Nanobody mutations against a bacterial DUF2750 domain-containing protein

Target sequence: MADPAWEIEDAEVRETLALPPEARYASFVQLTADWEETWGLKDDNGWIVRGSNSHEAAFPLWPHPTFARLCARGPWEGAVPERISLDELLDDLLPLLDEDAIVVEVFPAPEGPGTVITAAELRRQLQRELDLGE

Starting nanobody: EVQLVESGGGLVQAGGSLRLSCAASGRTSFIKDMGWFRQAPGKERTFVARIDWNSGSTYYADSVKGRFTISRDNAKNTVYLQMNSLKPEDTAIYYCAANLLVDNPDNMKYWGQGTQVTVSS

Co-folded model of the target and the binder:
């Protein structure tokens, strides 16, 4: 059972999905730092990693399970949102992704892809956001 | 980082049984699979058994099918190897191994220190 997410209004969901990828990326960084959590997708085989059989694998992340759930279709049919705390993200997941050269796809949407960024660079940007919001 | 600690090895007579345990600790949230490998003296380390952590699907080397059973306890972050009908050729150091995030059974990333199993005639 997934932990409860922070509350988001339907209007905010619609407005956020209408943003271009760069703005969704900025929203992801701010919300993840603010709420100290992020979300991936998980199925019976574990965490969803796009292209895991190739040299250009990407781990998708969302700031809220509502957005992740909208993307659980097609090849990801049946996957469910799963919470990753900010501490797990910074200390566990992003270092592991960097070590395996797996990039992050930040905030994909049903209508189009998210922003692709290295795990190391995403970690740096999240840390910068936390420092600014002290 | 994940640390793996094996236990349960020992001396047993042919036809006997042993149960090995491997406890995972540290940053275990991203375990993809865990398994057992073994290395007899002077030989290369070989695959024994593997379990997908999330699905529970199991895989065995032909030489142990029907005699060995791999299982897991998610609450304890522990994998087990029940070894029945042991033969002298099962004598080896048994290593626990794990991968995180994606499967890579040919190149497991994390390894325990091993536990000795000796099967006497």
């Amino acid at each position: 059972m997934a932990d409860p997410a922070w509350e988001i209004e339907d209007a905010e969901v619609r407005e956020t999905l209408a943003l271009p990828p760069e703005a969704r990326y900025a929203s992801f960084v701010q919300l993840t730092a603010d709420w100290e959590e992020t979300w991936g997708l998980k199925d019976d085989n574990g965490w969803i990693v796009r292209g895991s059989n190739s040299h250009e694998a990407a781990f998708p992340l969302w700031p809220h399970p509502t957005f992740a759930r909208l993307c659980a279709r097609g090849p990801w049919e049946g996957a469910v949102p799963e919470r990753i705390s900010l501490d797990e993200l910074l200390d566990d997941l992003l270092p592991l992704l960097d070590e395996d050269a797996i990039v992050v796809e930040v905030f994909p949407a049903p209508e189009g892809p998210g922003t692709v960024i290295t795990a190391a660079e995403l970690r740096r940007q999240l840390q910068r956001e936390l420092d600014l919001g002290e | 980082e994940v640390q793996l600690v094996e236990s349960g090895g020992g001396l047993v007579q042919a036809g006997g049984s042993l149960r090995l345990s491997c406890a995972a600790s540290g940053r275990t949230s991203f375990i993809k699979d865990m398994g057992w490998f073994r290395q007899a003296p002077g030989k290369e380390r070989t695959f024994v058994a593997r379990i997908d952590w999330n699905s529970g699907s199991t895989y065995y080397a032909d030489s142990v099918k029907g005699r060995f059973t791999i299982s897991r306890d998610n609450a304890k972050n522990t994998v087990y190897l029940q070894m029945n009908s042991l033969k002298p050729e099962d004598t080896a150091i048994y290593y626990c191994a794990a991968n995180l995030l994606v499967d890579n059974p040919d190149n497991m990333k994390y390894w325990g220190q091993g536990t000795q199993v000796t099967v006497s005639s």

Numbering is sequential along each chain, with no antibody scheme. The target site has a hydrophobic patch (Trp47, Phe59, Ile84, Leu93, Leu96, Leu97), bordered by acidic helix residues (Glu88, Asp92, Glu99, Asp100) and a loop carrying Asp44, Asn45 and Gly46. The binder meets it with all three complementarity-determining regions (CDRs).

Structures here are computed, and every verdict on binding comes from a prediction about the interface, not a measurement. Each round mutates the binder's parent sequence, the best design so far, and is compared with it.

1. What happens on changing arginine 27 to asparagine and valine 102 to leucine? In CDR1, Arg27 forms a salt bridge with target Asp92; in CDR3, Val102 rests on target Val49. Predicted affinity is higher, and both mutations are kept. Asn27 still lies against Asp92, Leu102 reaches target Ser52 and Ile102, and binder Leu101 gains target Trp47. Better CDR3 packing may outweigh the lost salt bridge.

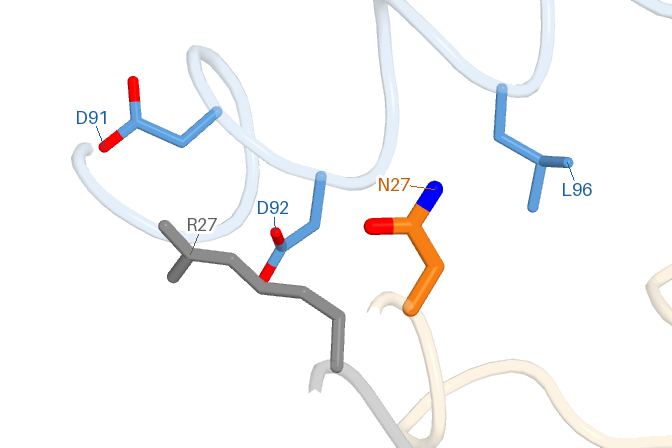
Arginine 27 (gray) to asparagine (orange), with target Asp91, Asp92 and Leu96 in blue. In every panel, a dashed line is a polar contact in that particular model; the text goes by what most predictions agree on, which may be fewer bonds.

2. What about serine 29 to isoleucine with leucine 102 to tryptophan? Ser29 in CDR1 hydrogen-bonds to target Glu88, and Leu102 contacts target Ser52 and Ile102. Predicted affinity is far lower, so the parent sequence stays. The variant cannot be placed reliably on the target; a lost polar contact or an oversized ring could be responsible.

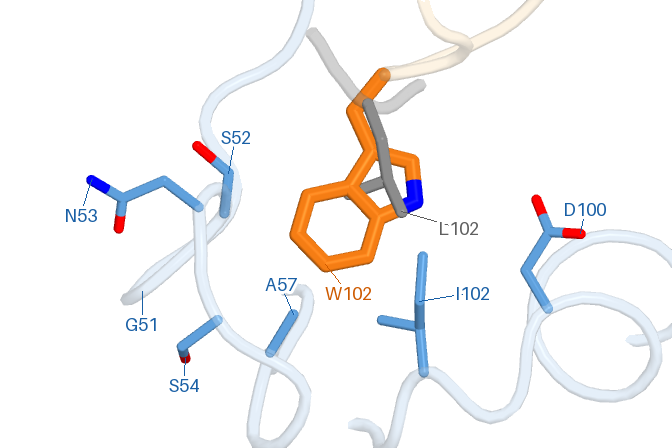
Leucine 102 to tryptophan, near target Ser52, Asp100 and Ile102.

3. How do serine 29 to lysine and serine 55 to asparagine fare? Ser29 bonds to target Glu88, while Ser55 in CDR2 only grazes target Asp44. The pair gives higher predicted affinity and joins the parent sequence. Lys29 forms a salt bridge with Glu88, lies along target Trp47 and Ile84, and hydrogen-bonds to Trp47 and the target Arg83 backbone. Asn55 bonds to the Asp44 backbone. Lysine's greasy stem and charged tip plausibly suit this border, though either mutation may contribute.

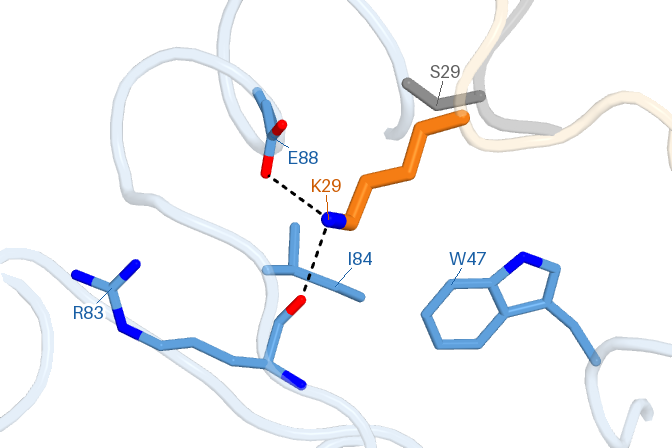
Serine 29 to lysine, with target Trp47, Arg83, Ile84 and Glu88.

4. What follows from lysine 29 to arginine and phenylalanine 30 to tryptophan? Lys29 pairs with target Glu88, and Phe30 nestles among target Trp47, Ile84, Asp92, Leu93 and Leu96. Predicted affinity is about the same, and neither is kept. Arg29 adds a salt bridge to target Glu82 and Trp30 retains the hydrophobic partners, but binder Asn55 loses its contacts with target Asp44. Gains and losses may cancel.

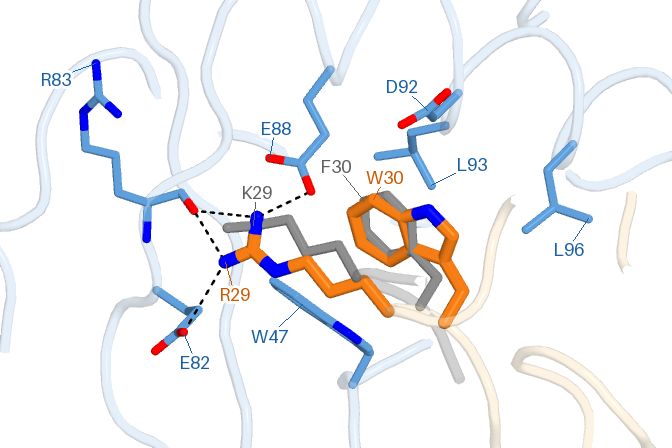
Lysine 29 to arginine and phenylalanine 30 to tryptophan, near target Trp47, Glu82, Glu88 and Leu93.

5. And lysine 32 to alanine with asparagine 54 to glutamine? Lys32 in CDR1 brushes target Asn45; Asn54 in CDR2 bonds to target Lys42 and rests on Asn45 and Gly46. Predicted affinity is lower, and both are dropped. Ala32 makes no lasting contact, and Gln54 keeps the packing without the hydrogen bond, suggesting a looser hold on the target loop.

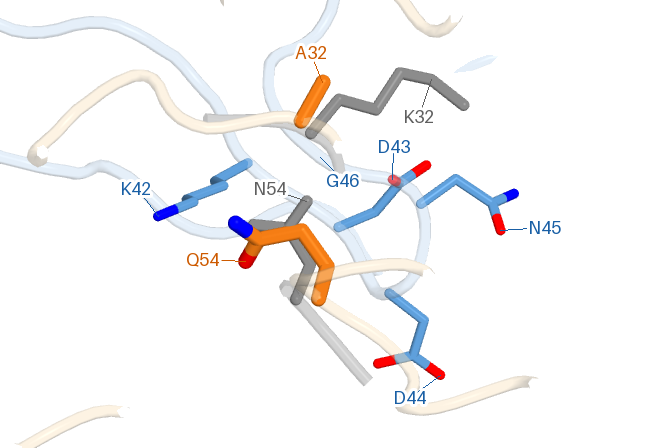
Asparagine 54 to glutamine and lysine 32 to alanine, beside target Lys42, Asn45 and Gly46.

6. What do leucine 100 to glutamate and tyrosine 110 to arginine do in CDR3? Leu100 leans on target Leu96, and Tyr110 scarcely reaches target Glu99. Predicted affinity comes out higher, making this the parent sequence. Glu100 still contacts Leu96, Arg110 forms a salt bridge with Glu99, and binder Leu101 gains target Leu93. The new charge pair is a likely contributor, though it is not tested alone.

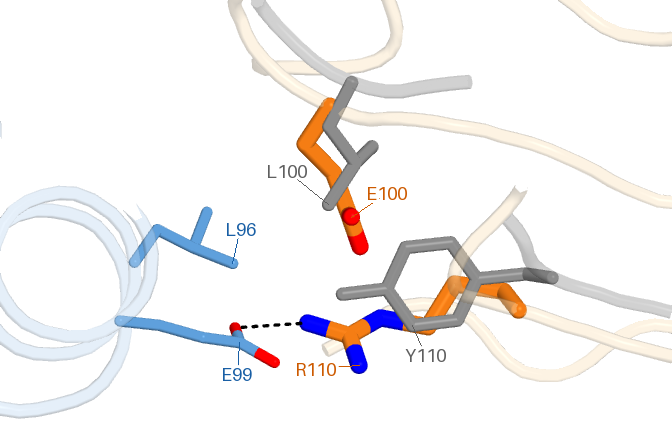
Leucine 100 to glutamate and tyrosine 110 to arginine, with target Leu96 and Glu99.

7. What comes of asparagine 55 to phenylalanine and lysine 109 to glutamate? Asn55 hydrogen-bonds to target Asp44 and Asn45, and Lys109 in CDR3 forms a salt bridge with target Asp100. Predicted affinity is much lower, and the pair is discarded. No dependable binding geometry emerges. Glutamate would probably repel Asp100, and phenylalanine's side chain cannot replace asparagine's hydrogen bonding.

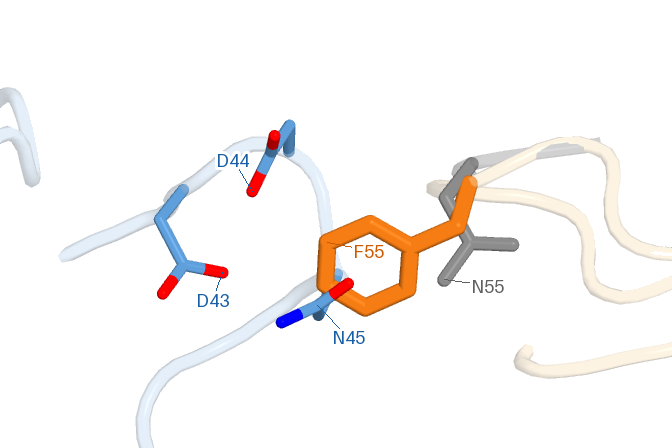
Asparagine 55 to phenylalanine, overlaid on the parent's pose near target Asp44 and Asn45.

8. How about aspartate 52 to leucine and leucine 102 to valine? Asp52 in CDR2 skims target Asn45, while Leu102 sits against target Val49 and Ile102. Predicted affinity hardly moves, so the parent sequence stands. Leu52 remains marginal, Val102 only grazes Ile102, and binder Asn55 gains contact with target Asp44. Both positions seem peripheral enough to tolerate these swaps.

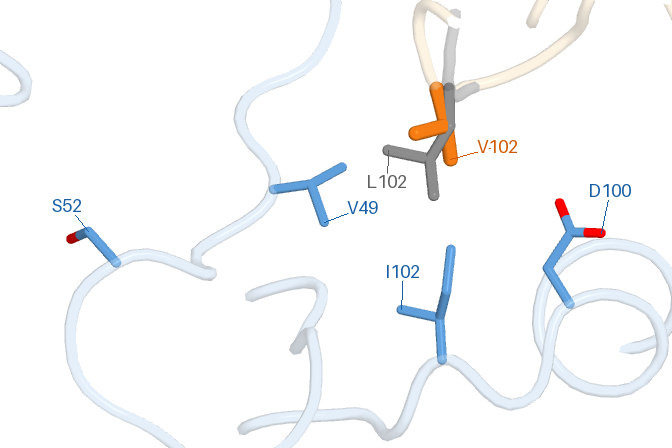
Leucine 102 to valine, near target Val49, Ser52 and Ile102.

9. Where do lysine 32 to proline and asparagine 55 to glutamate lead? Lys32 bonds to the backbone of target Asn45, and Asn55 to target Asp44 and Asn45. The variant is set aside with far lower predicted affinity. Pro32 has no stable contact, Glu55 barely meets the loop, and binder Glu100 sits close to target Asp100. Proline may distort CDR1, and like charges may repel.

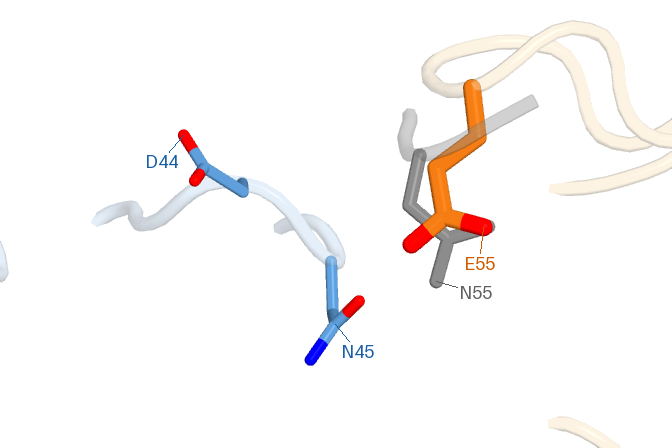
Asparagine 55 to glutamate, beside target Asp44 and Asn45.

10. What is the effect of phenylalanine 30 to isoleucine with arginine 110 to lysine? Phe30 covers the target's hydrophobic patch, and Arg110 pairs with target Glu99. Predicted affinity is sharply lower; neither is retained. The modelled complex is too uncertain to read. Since lysine preserves the charge, the missing ring is the likelier cause, though lysine's shorter reach could matter.

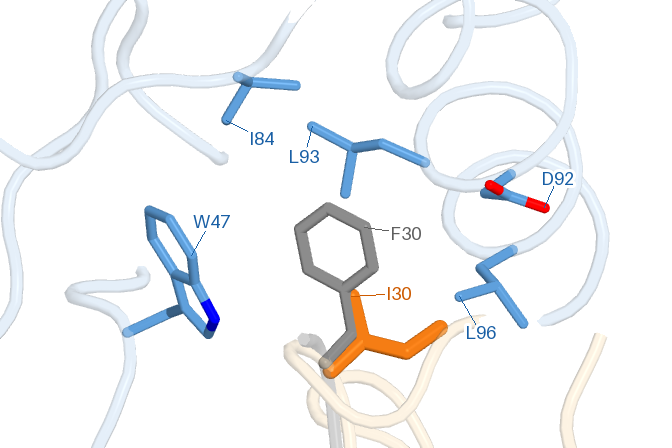
Phenylalanine 30 to isoleucine, overlaid on the parent's pose among target Trp47, Leu93 and Leu96.

11. What about lysine 29 to arginine with arginine 110 to tyrosine? The old residues form salt bridges with target Glu88 and Glu99, respectively. Far lower predicted affinity leaves the parent sequence unchanged. There is no trustworthy pose to explain this. Arg29 and Tyr110 coexist without penalty in round 4, so context, perhaps binder Glu100, seems to matter.

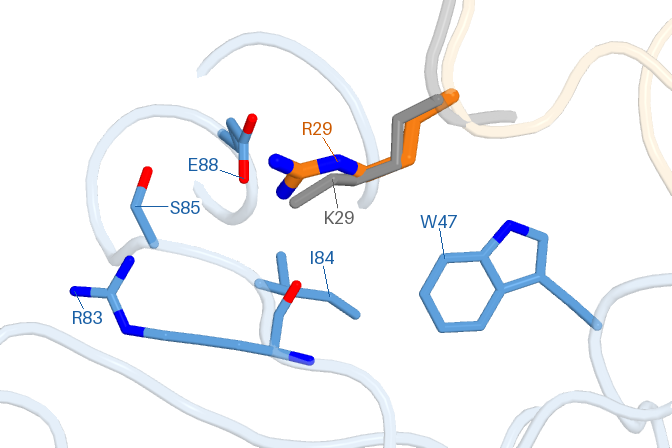
Lysine 29 to arginine, superimposed on the parent's pose near target Trp47, Arg83 and Glu88.

12. And if lysine 29 to glycine accompanies arginine 110 to tyrosine? Lys29 engages target Trp47, Arg83 and Glu88, and Arg110 engages target Glu99. Again predicted affinity is much lower, and both are rejected. Gly29 keeps only its backbone bond to Trp47, Tyr110 finds no steady partner, and binder Leu101 loses target Leu93 and Leu97 while gaining Trp47. Removing both salt bridges probably contributes.

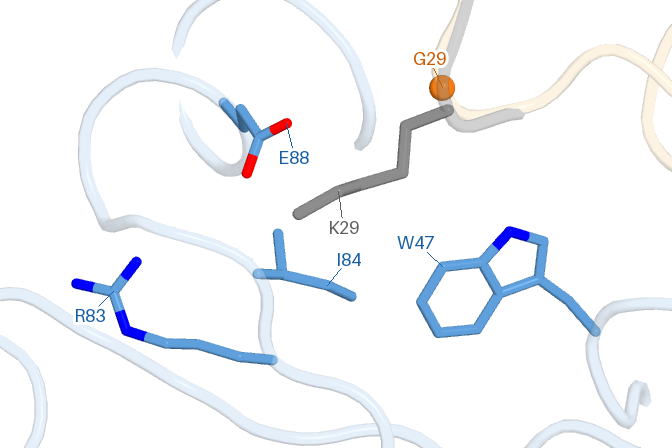
Lysine 29 to glycine, with target Trp47, Arg83 and Glu88.

13. How does the binder take lysine 29 to histidine and phenylalanine 30 to histidine? Both old residues lie against target Trp47, with Lys29 also reaching target Glu88. Predicted affinity ends up far lower, and the pair is dropped. No convincing pose results. Histidine, mostly uncharged and fairly polar, likely replaces neither lysine's charge nor phenylalanine's oily ring.

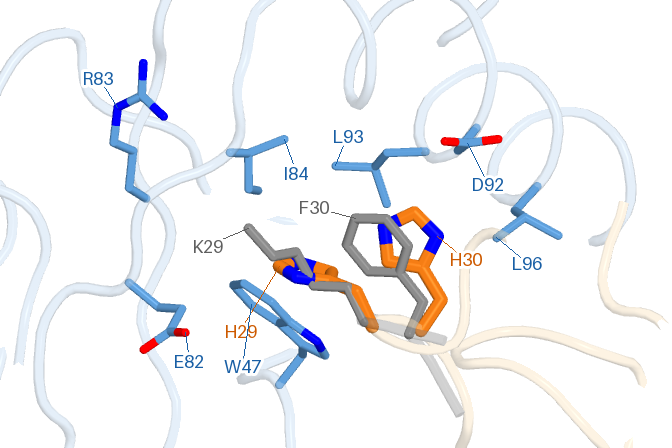
Phenylalanine 30 and lysine 29 to histidine, overlaid on the parent's pose near target Trp47, Ile84 and Leu93.

14. What happens with phenylalanine 30 to leucine and lysine 109 to aspartate? Phe30 spans the target patch from Trp47 to Leu96, and Lys109 pairs with target Asp100. The parent sequence stays, as predicted affinity is much lower. The binder shifts: Leu30 lacks the contacts with target Trp47 and Ile84, Leu101 leaves target Phe59 and Leu97, and Asp109 sits near target Asp100. Poorer packing and repulsion may both contribute.

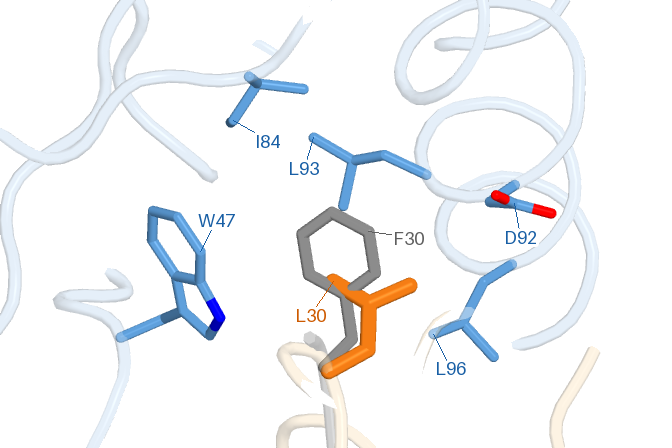
Phenylalanine 30 to leucine, among target Trp47, Ile84, Leu93 and Leu96.

15. What results from phenylalanine 30 to isoleucine and asparagine 55 to leucine? Phe30 occupies the hydrophobic patch, while Asn55 bonds to target Asp44 and Asn45. Predicted affinity is lower by a wide margin, and neither carries forward. The binder's placement is uncertain, but losing the ring, the polar amide or both could explain the drop.

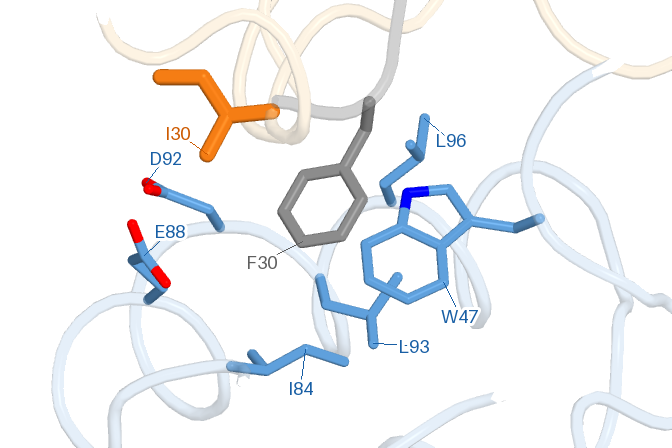
Phenylalanine 30 to isoleucine, near target Trp47, Ile84 and Leu96.

16. How do asparagine 27 to arginine and asparagine 54 to arginine compare with the parent sequence? Asn27 bonds to target Asp92, and Asn54 rests on target Asn45 and Gly46. They give far lower predicted affinity and are discarded. In a shifted pose, Arg27 forms a salt bridge with target Glu99, while Arg54 presses against target Lys42. Bulk and like charge there may outweigh the new bridge.

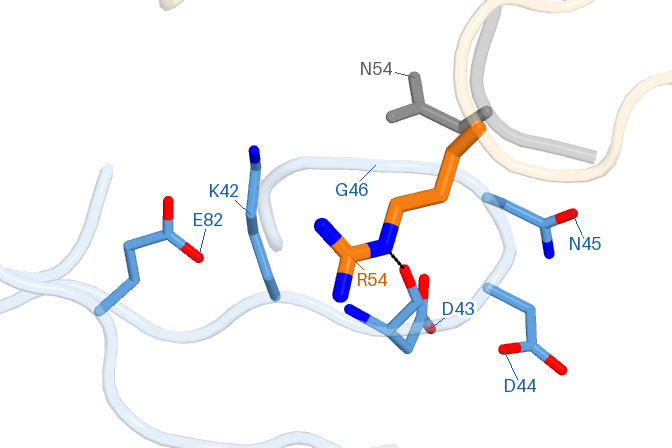
Asparagine 54 to arginine, beside target Lys42, Asp43 and Asp44.

17. What of lysine 29 to arginine with asparagine 55 to threonine? Lys29 pairs with target Glu88, and Asn55 bonds to target Asp44 and Asn45. Predicted affinity is much lower, so neither is adopted. No reliable complex is available to inspect. Because Arg29 is tolerated in round 4, suspicion falls on the branched threonine, though the background differs.

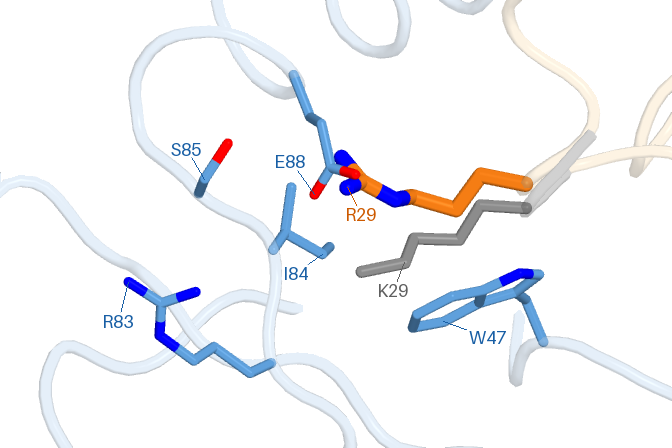
Lysine 29 to arginine, overlaid on the parent's pose with target Trp47, Arg83 and Glu88.

The best design comes from round 6 and has far higher predicted affinity than the start. It carries Asn27, Lys29, Asn55, Glu100, Leu102 and Arg110, and its interface is modelled with confidence.

Final nanobody: EVQLVESGGGLVQAGGSLRLSCAASGNTKFIKDMGWFRQAPGKERTFVARIDWNNGSTYYADSVKGRFTISRDNAKNTVYLQMNSLKPEDTAIYYCAANELLDNPDNMKRWGQGTQVTVSS

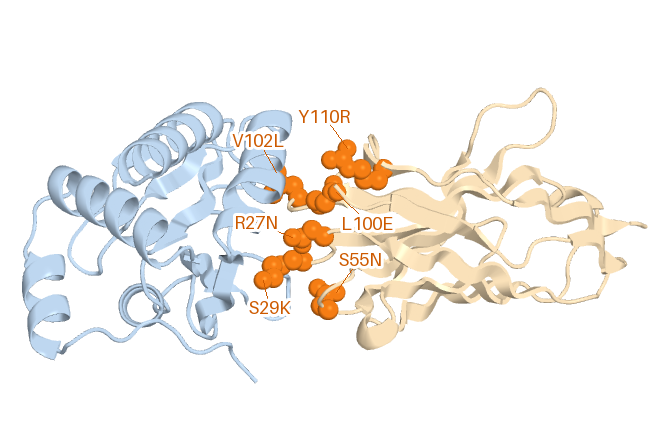
The final complex, with the target pale blue, the binder pale orange and side chains that differ from the start as orange spheres.

What does this target want from a binder? The predictions favor a hydrophobic center with positive charges facing the acidic helix residues, although paired mutations leave individual contributions uncertain. Binder Phe30 and the never-mutated Leu101 cover the patch, and position 30 appears to need a large hydrophobic ring, phenylalanine or tryptophan. Binder Lys29, Lys109 and Arg110 pair with target Glu88, Asp100 and Glu99, respectively. Against the target loop, the predictions favor compact, neutral, polar residues, Asn54 and Asn55, supported by Lys32. Binder position 102 accepts leucine or valine.

The changes to avoid are those that accompany large predicted losses: aliphatic residues or histidine at binder position 30, acids at 109, loss of positive charge at 29 or of arginine at 110, and hydrophobic, acidic or branched replacements at 55. Proline at 32, arginine at 54 and tryptophan at 102 are suspect for the same reason.